# Mutating a minibinder against orotate phosphoribosyltransferase

The target is orotate phosphoribosyltransferase from Flavobacteriales.

Target sequence: MKLISDISQVSLIDKVLFDKLCLIENYKKIMPENVSKFKIIDEESFIFSIKGMPAIKLKISEKNMPSKIVLKSLDSKIDFSLTGFISPSNDEKSLFHLEFDGNLNPMLQMMVKNPLQSFINDLSKNNNNLN

Starting binder sequence: DFERLIEVLKRVRERLKKRNPKKKKIKAILRYFIKMAEAEPDEEVEIPEEERELLEKFAEKFYEIIFEEGGFDINSEEDIDRLVDAFEEIVQ

This is the structural model for those sequences.
Amino acid sequence: MKLISDISQVSLIDKVLFDKLCLIENYKKIMPENVSKFKIIDEESFIFSIKGMPAIKLKISEKNMPSKIVLKSLDSKIDFSLTGFISPSNDEKSLFHLEFDGNLNPMLQMMVKNPLQSFINDLSKNNNNLN
Amino acid sequence: DFERLIEVLKRVRERLKKRNPKKKKIKAILRYFIKMAEAEPDEEVEIPEEERELLEKFAEKFYEIIFEEGGFDINSEEDIDRLVDAFEEIVQ
């Protein structure tokens, strides 16, 4: 299953946005309102829940300055990744979006498609909280 | 737990069969939904295109009730009945 978020314009240049997204504490600032139990585990990982779903642990697994950051699931029966893509928009701004990629059975795909799509759209838009 | 979600669906199916013994559409939809739940990620489950929209509505409602704050108790007759009632509403 692959999902792609809306593209968000962020009032930070690509290098600055990238540097902020490399700091794990900044992920708390971009979590949507329907996320609960957000907790930083270490310098590269955190745990959270969407609408009471089982907790999800993510770790930054790849940093390609300034254009790409990959988060991968940890300690989960479902292997998935959440990739942030950053590109310049102009001298003061960047474009950001997220891509979800995971192996889910057909029922799980149908169940979580809409809440996951909303989550990655909101997470992408909330990158403006990093100004 | 994924196996618990399949068990919940099977309990809902049995309760709906008792309430609505003549509604073939409900039985067919739940059979497809359970087959999808038991499938592997790479496994294709053939679904009649005319049933896809209804299956998506079932899946959305299942998510809403199972993961709503306050929790869902698989052993609670009341919680199972909430799912049954919601699924009946979708097919009416």
């Amino acid at each position: 299953m692959k999902l792609i978020s809306d593209i968000s314009q962020v009032s930070l240049i690509d290098k600055v946005l990238f540097d902020k997204l490399c700091l794990i504490e900044n992920y708390k600032k971009i979590m949507p309102e329907n996320v609960s139990k957000f907790k930083i585990i270490d310098e590269e990982s955190f745990i959270f829940s969407i609408k009471g779903m089982p907790a999800i642990k993510l770790k930054i697994s790849e940093k390609n300055m300034p254009s790409k950051i990959v988060l991968k699931s940890l300690d989960s029966k479902i292997d998935f990744s959440l990739t942030g893509f950053i590109s310049p928009s102009n001298d003061e701004k960047s474009l950001f979006h997220l891509e979800f990629d995971g192996n889910l059975n057909p029922m799980l795909q149908m169940m979580v498609k809409n809440p996951l799509q909303s989550f990655i759209n909101d997470l992408s838009k909330n990158n403006n909280n990093l100004n | 737990d994924f196996e618990r979600l399949i068990e919940v669906l099977k309990r809902v199916r049995e309760r709906l069969k008792k309430r609505n013994p003549k509604k073939k559409k409900i039985k067919a939809i739940l059979r497809y939904f359970i087959k999808m739940a038991e499938a592997e990620p790479d496994e294709e489950v053939e679904i009649p295109e005319e049933e896809r929209e209804l299956l998506e509505k079932f899946a959305e409602k299942f998510y809403e009730i199972i993961f709503e704050e306050g929790g869902f108790d698989i052993n609670s007759e009341e919680d199972i009945d909430r799912l049954v009632d919601a699924f009946e509403e979708i097919v009416q």

All structures and outcomes here come from computation, and none reflects a measurement.

## Step 1: P41A

P41, in a binder loop, rests against the target's N103 and L104. Modeling suggests that, upon mutation to alanine, the binder retains its affinity. A41 reaches the same residues, so the proline ring appears dispensable. With nothing gained, the starting design stays.

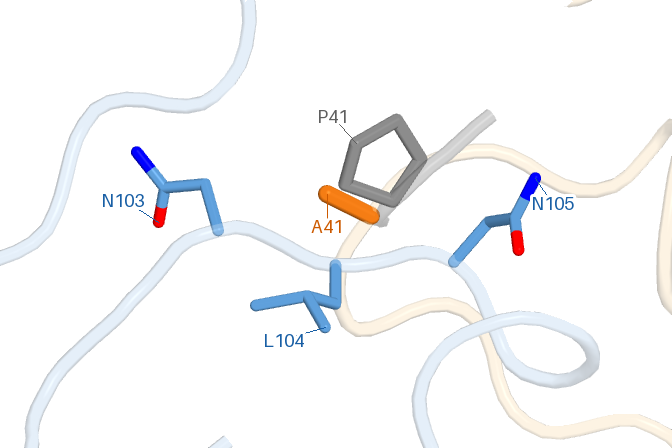
P41A beside target N103, L104 and N105, with the old side chain in gray, the new one in orange and target residues in blue. Throughout, dashed lines are the polar contacts of just the one model drawn; the text follows the consensus of the predictions, so the two can differ.

## Step 2: L55W

L55, in the binder's third helix, lies against target M110. Scoring L55W suggests much poorer binding. The variant cannot be placed reliably on the target, so its contacts are unknown. The indole ring may be too bulky for the space leucine fills, and L55 stays.

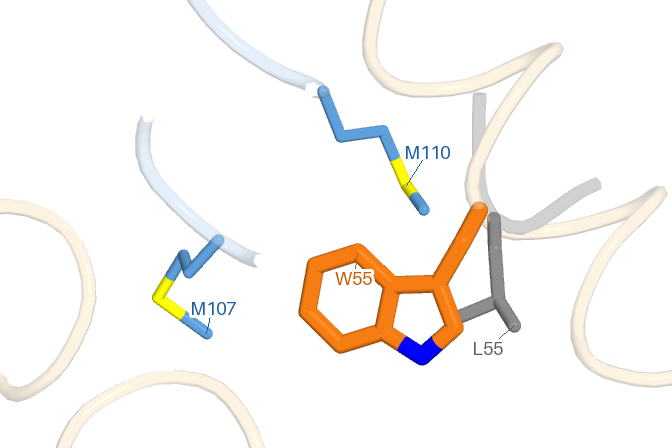
L55W with target M107 and M110.

## Step 3: E60D

Binder E60, also in helix 3, hydrogen-bonds to target N114. The E60D variant is predicted to keep the affinity of the starting design. Aspartate makes the same bond, suggesting that a shorter acidic side chain serves equally well. The mutation is not adopted.

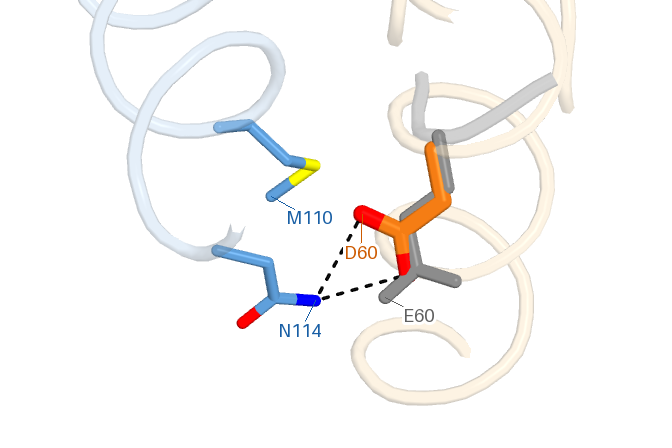
E60D with target M110 and N114.

## Step 4: E40D

E40, in a binder loop, only grazes target N105 and P106. In the model, shortening it to aspartate leaves affinity about the same. D40 is just as peripheral and carries the same charge, which probably explains the lack of effect. E40 remains.

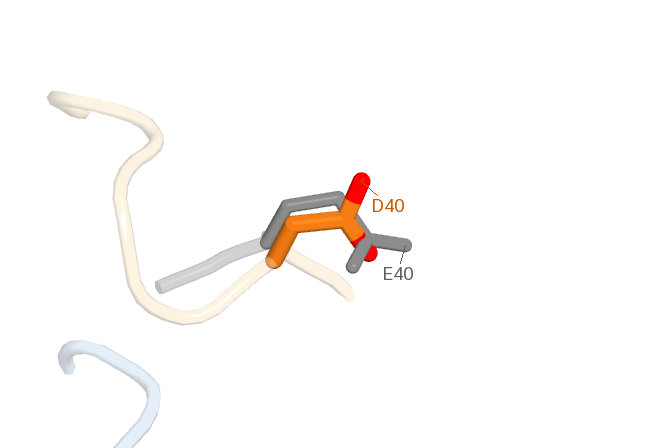
E40D, with no target residue close enough to be drawn.

## Step 5: F2M

F2, in the binder's first helix, contacts target N105, M107 and L108. Scoring F2M suggests essentially unchanged binding. Methionine loses N105 but still meets M107 and L108, so a flexible nonpolar chain seems able to replace the ring. The starting design remains the best so far.

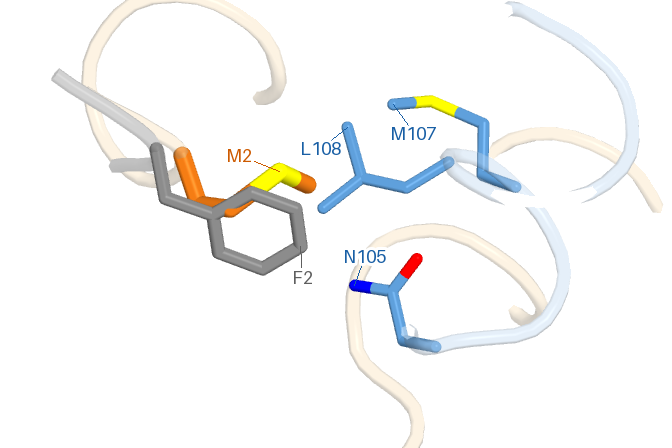
F2M with target N105, M107 and L108.

## Step 6: F62L

Binder F62, in helix 3, sits against target M111. The F62L variant is expected to bind about as well as the starting design. Leucine keeps that contact and binder L5 now also reaches M111, while the bond from binder E60 to target N114 disappears. Aromatic character seems unnecessary here, but the mutation brings no advantage and is set aside.

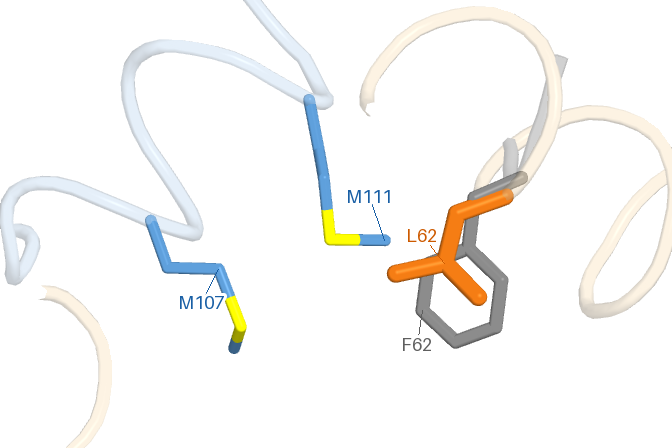
F62L with target M107 and M111.

## Step 7: Y63R

Y63, in binder helix 3, lies across target M53, M111, V112 and P115. Modeling suggests that, upon mutation to arginine, the binder gains a great deal of affinity.

R63 gives up M53 but still packs against M111, V112 and P115, and it adds hydrogen bonds to the backbone of target G52 and M111. Arginine likely suits this site because its aliphatic stem can lie along nonpolar side chains while its guanidinium group donates hydrogen bonds to backbone carbonyls. The gain comes despite the loss of the bond between binder E60 and target N114. Y63R becomes the best design so far, and the following mutations are made on it.

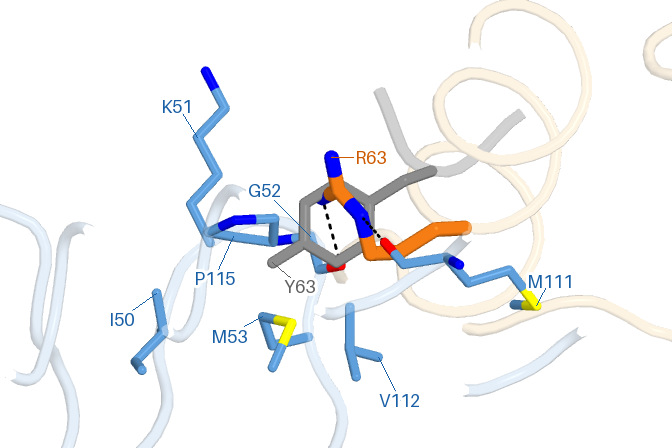
Y63R with target I50, K51, G52, M53, M111, V112 and P115.

## Step 8: E43I

Binder loop residue E43 only brushes target P106. Scoring E43I suggests binding similar to that of the best design so far. Isoleucine also stays at the margin, probably too distant to bury much nonpolar surface. Binder D42 gains a hydrogen bond to the backbone of target M1, and binder V45 meets target P106, but these bring no net benefit. The mutation is dropped.

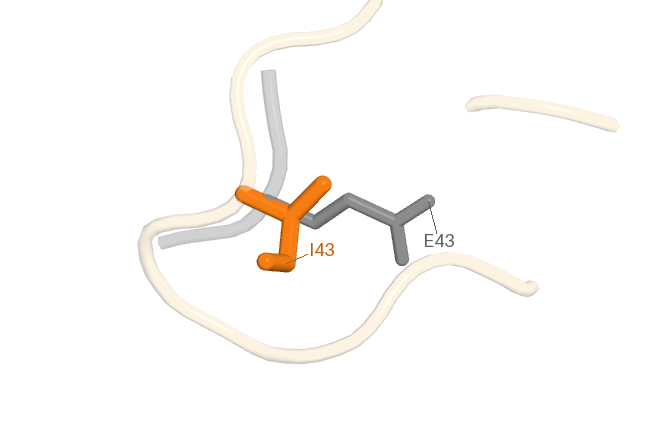
E43I, with no target residue near enough to be shown.

## Step 9: A59I

A59, in binder helix 3, tucks against target M110 and M111. The A59I variant is predicted to lose affinity. Isoleucine touches both methionines, but binder L55 loses target M110 and binder R63 loses target P115. The larger, branched side chain probably props the helix away from the target, costing its neighbors their contacts. A59 stays.

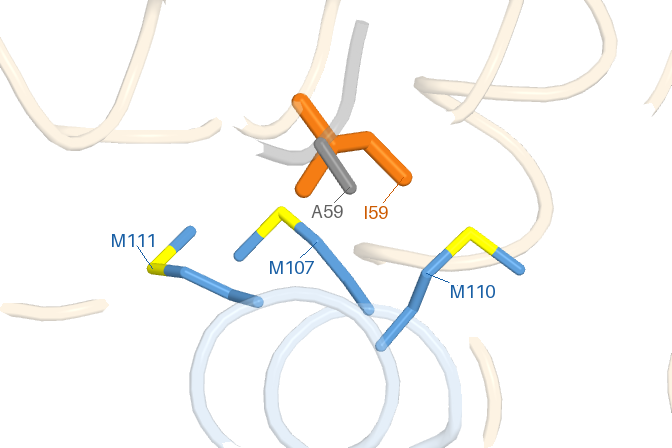
A59I with target M107, M110 and M111.

## Step 10: F62K

In the best design so far, binder F62 contacts both M107 and M111 of the target. Modeling suggests that lysine at this position lowers affinity. K62 keeps only M111, and a new backbone hydrogen bond from binder P41 to target Q109 does not make up the difference. Since leucine was tolerated in the starting design, the likely problem is placing a charge against a nonpolar patch. The mutation is discarded.

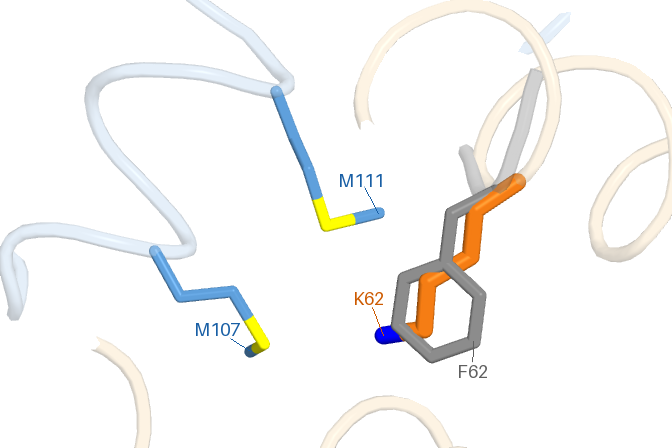
F62K with target M107 and M111.

## Step 11: F62N

The same binder phenylalanine, against target M107 and M111, now becomes asparagine. Scoring F62N suggests poorer binding. N62 hardly reaches M111, and its surroundings rearrange: binder F33 and I66 meet M111, while binder E64 gains a contact with target G52 and binder F67 loses one. Together, the leucine, lysine and asparagine variants suggest that this position needs a sizable hydrophobic side chain. F62 is kept.

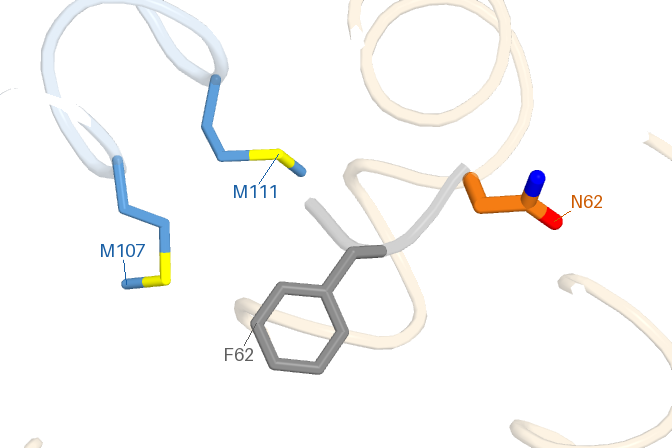
F62N with target M107 and M111.

## Step 12: F33M

F33, in the binder's second helix, presses on target M107. The F33M variant is predicted to gain affinity. M33 keeps that contact, and binder L5 now reaches target L108. A slimmer, more flexible side chain may let the neighboring helices settle more closely around this part of the target. F33M joins Y63R in the best design so far, the basis for what follows.

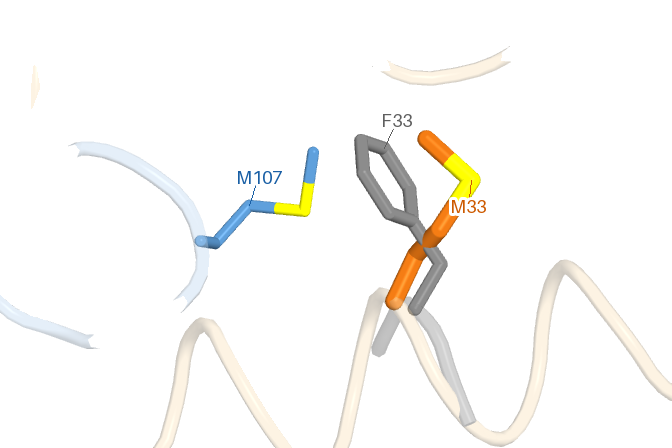
F33M with target M107.

## Step 13: K25M

K25, in binder helix 2, has no lasting contact with the target. Modeling suggests that, upon mutation to methionine, the binder loses affinity. M25 makes no lasting contact either, so the interface offers no explanation. Lysine stays.

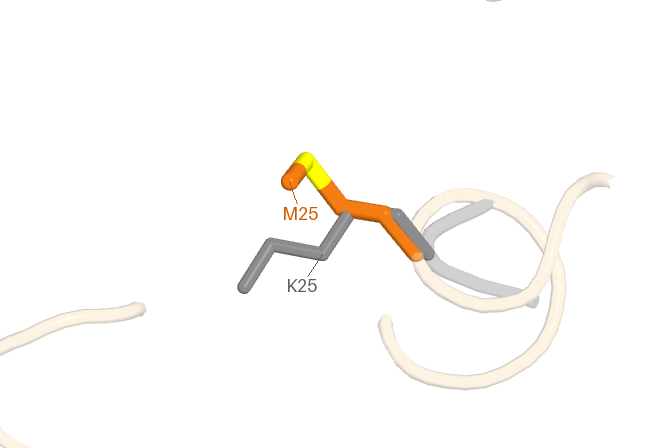
K25M, with no target residue close enough to be drawn.

## Step 14: R31K

Binder R31, further along helix 2, also lacks a persistent target contact. Scoring R31K suggests little change in binding. Lysine likewise stays off the interface and preserves the positive charge, which plausibly accounts for the result. The mutation is not carried forward.

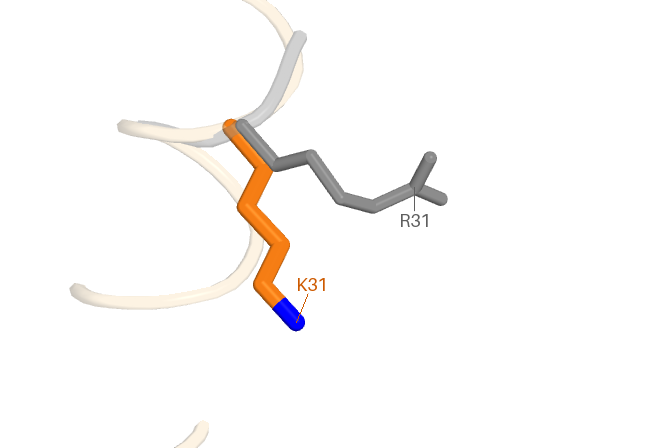
R31K, with no target residue near enough to be shown.

## Step 15: F67P

F67, in binder helix 3, covers target M53 and P54. The F67P variant is predicted to lose much of its affinity.

Proline touches only target G52. Binder R63 loses its hydrogen bond to the G52 backbone and its packing against target V112, and a new salt bridge between binder D1 and target K77 fails to compensate. Proline both removes the aromatic ring and lacks the amide hydrogen that a helix needs, so lost packing and a distorted backbone may each contribute. F67 is retained.

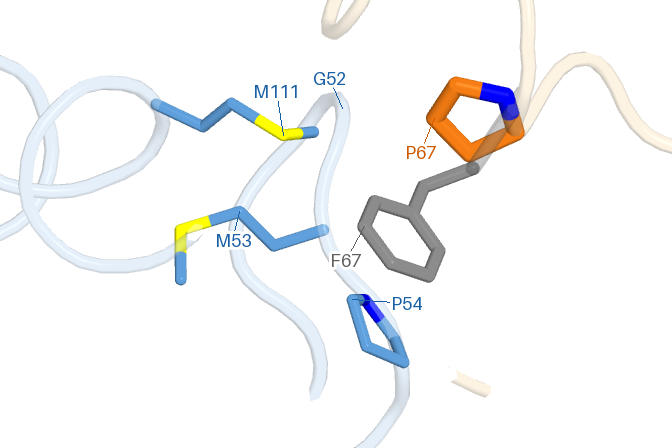
F67P with target G52, M53, P54 and M111.

## Step 16: L16V

L16, in binder helix 1, does not consistently touch the target. In the model, the binder retains its affinity upon mutation to valine. V16 also makes no regular contact, and the smaller nonpolar side chain seems to be accommodated. The mutation is not adopted.

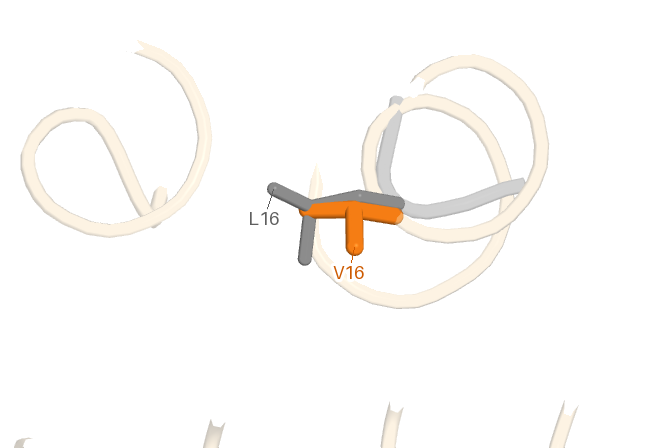
L16V, with no target residue close enough to be drawn.

## The resulting design

The best design overall carries Y63R and F33M. It is predicted to bind far better than the starting design, and its interface is modeled with confidence.

Final binder sequence: DFERLIEVLKRVRERLKKRNPKKKKIKAILRYMIKMAEAEPDEEVEIPEEERELLEKFAEKFREIIFEEGGFDINSEEDIDRLVDAFEEIVQ

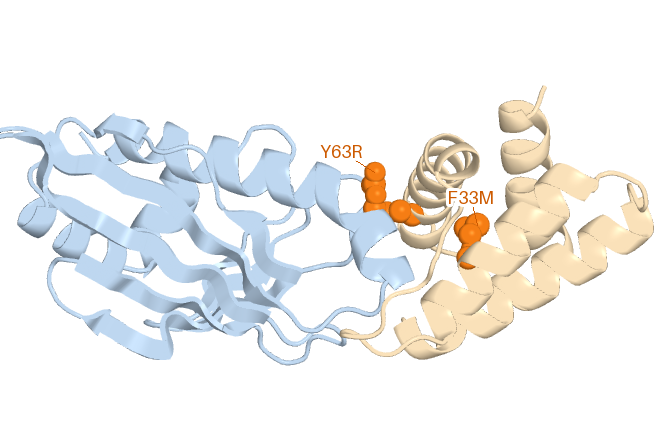
The whole final complex, with the target in pale blue, the binder in pale orange and the side chains that differ from the start as orange spheres.

## What this target wants from a binder

The predictions favor close nonpolar packing around the target's helical stretch from P106 to P115, especially M107, M110 and M111. Binder M33, M36 and A37 cover M107; M36, L55, E56 and A59 meet M110; and L5, A59, F62 and R63 surround M111. On the neighboring target loops, binder F67 covers M53 and P54, while F2 reaches P54 and I78 as well as helical L108.

Polar contacts frame this patch. The most valuable appear to be those of arginine at binder position 63, which bonds to the backbone of target G52 and M111. Binder M36, A37 and P41 form hydrogen bonds involving backbone atoms with target M107, N105 and Q109, respectively. Binder E69 pairs with target K37, although no mutation tests that salt bridge.

Beyond R63, the models prefer methionine to phenylalanine at binder position 33, a small residue at 59, leucine over tryptophan at 55, and sizable hydrophobic residues at 62 and 67. They disfavor added bulk beside target M110, charged or small polar residues at binder position 62, and proline at 67. Conservative changes at the periphery make little predicted difference, but K25M shows that even a position without steady target contact can carry a predicted cost.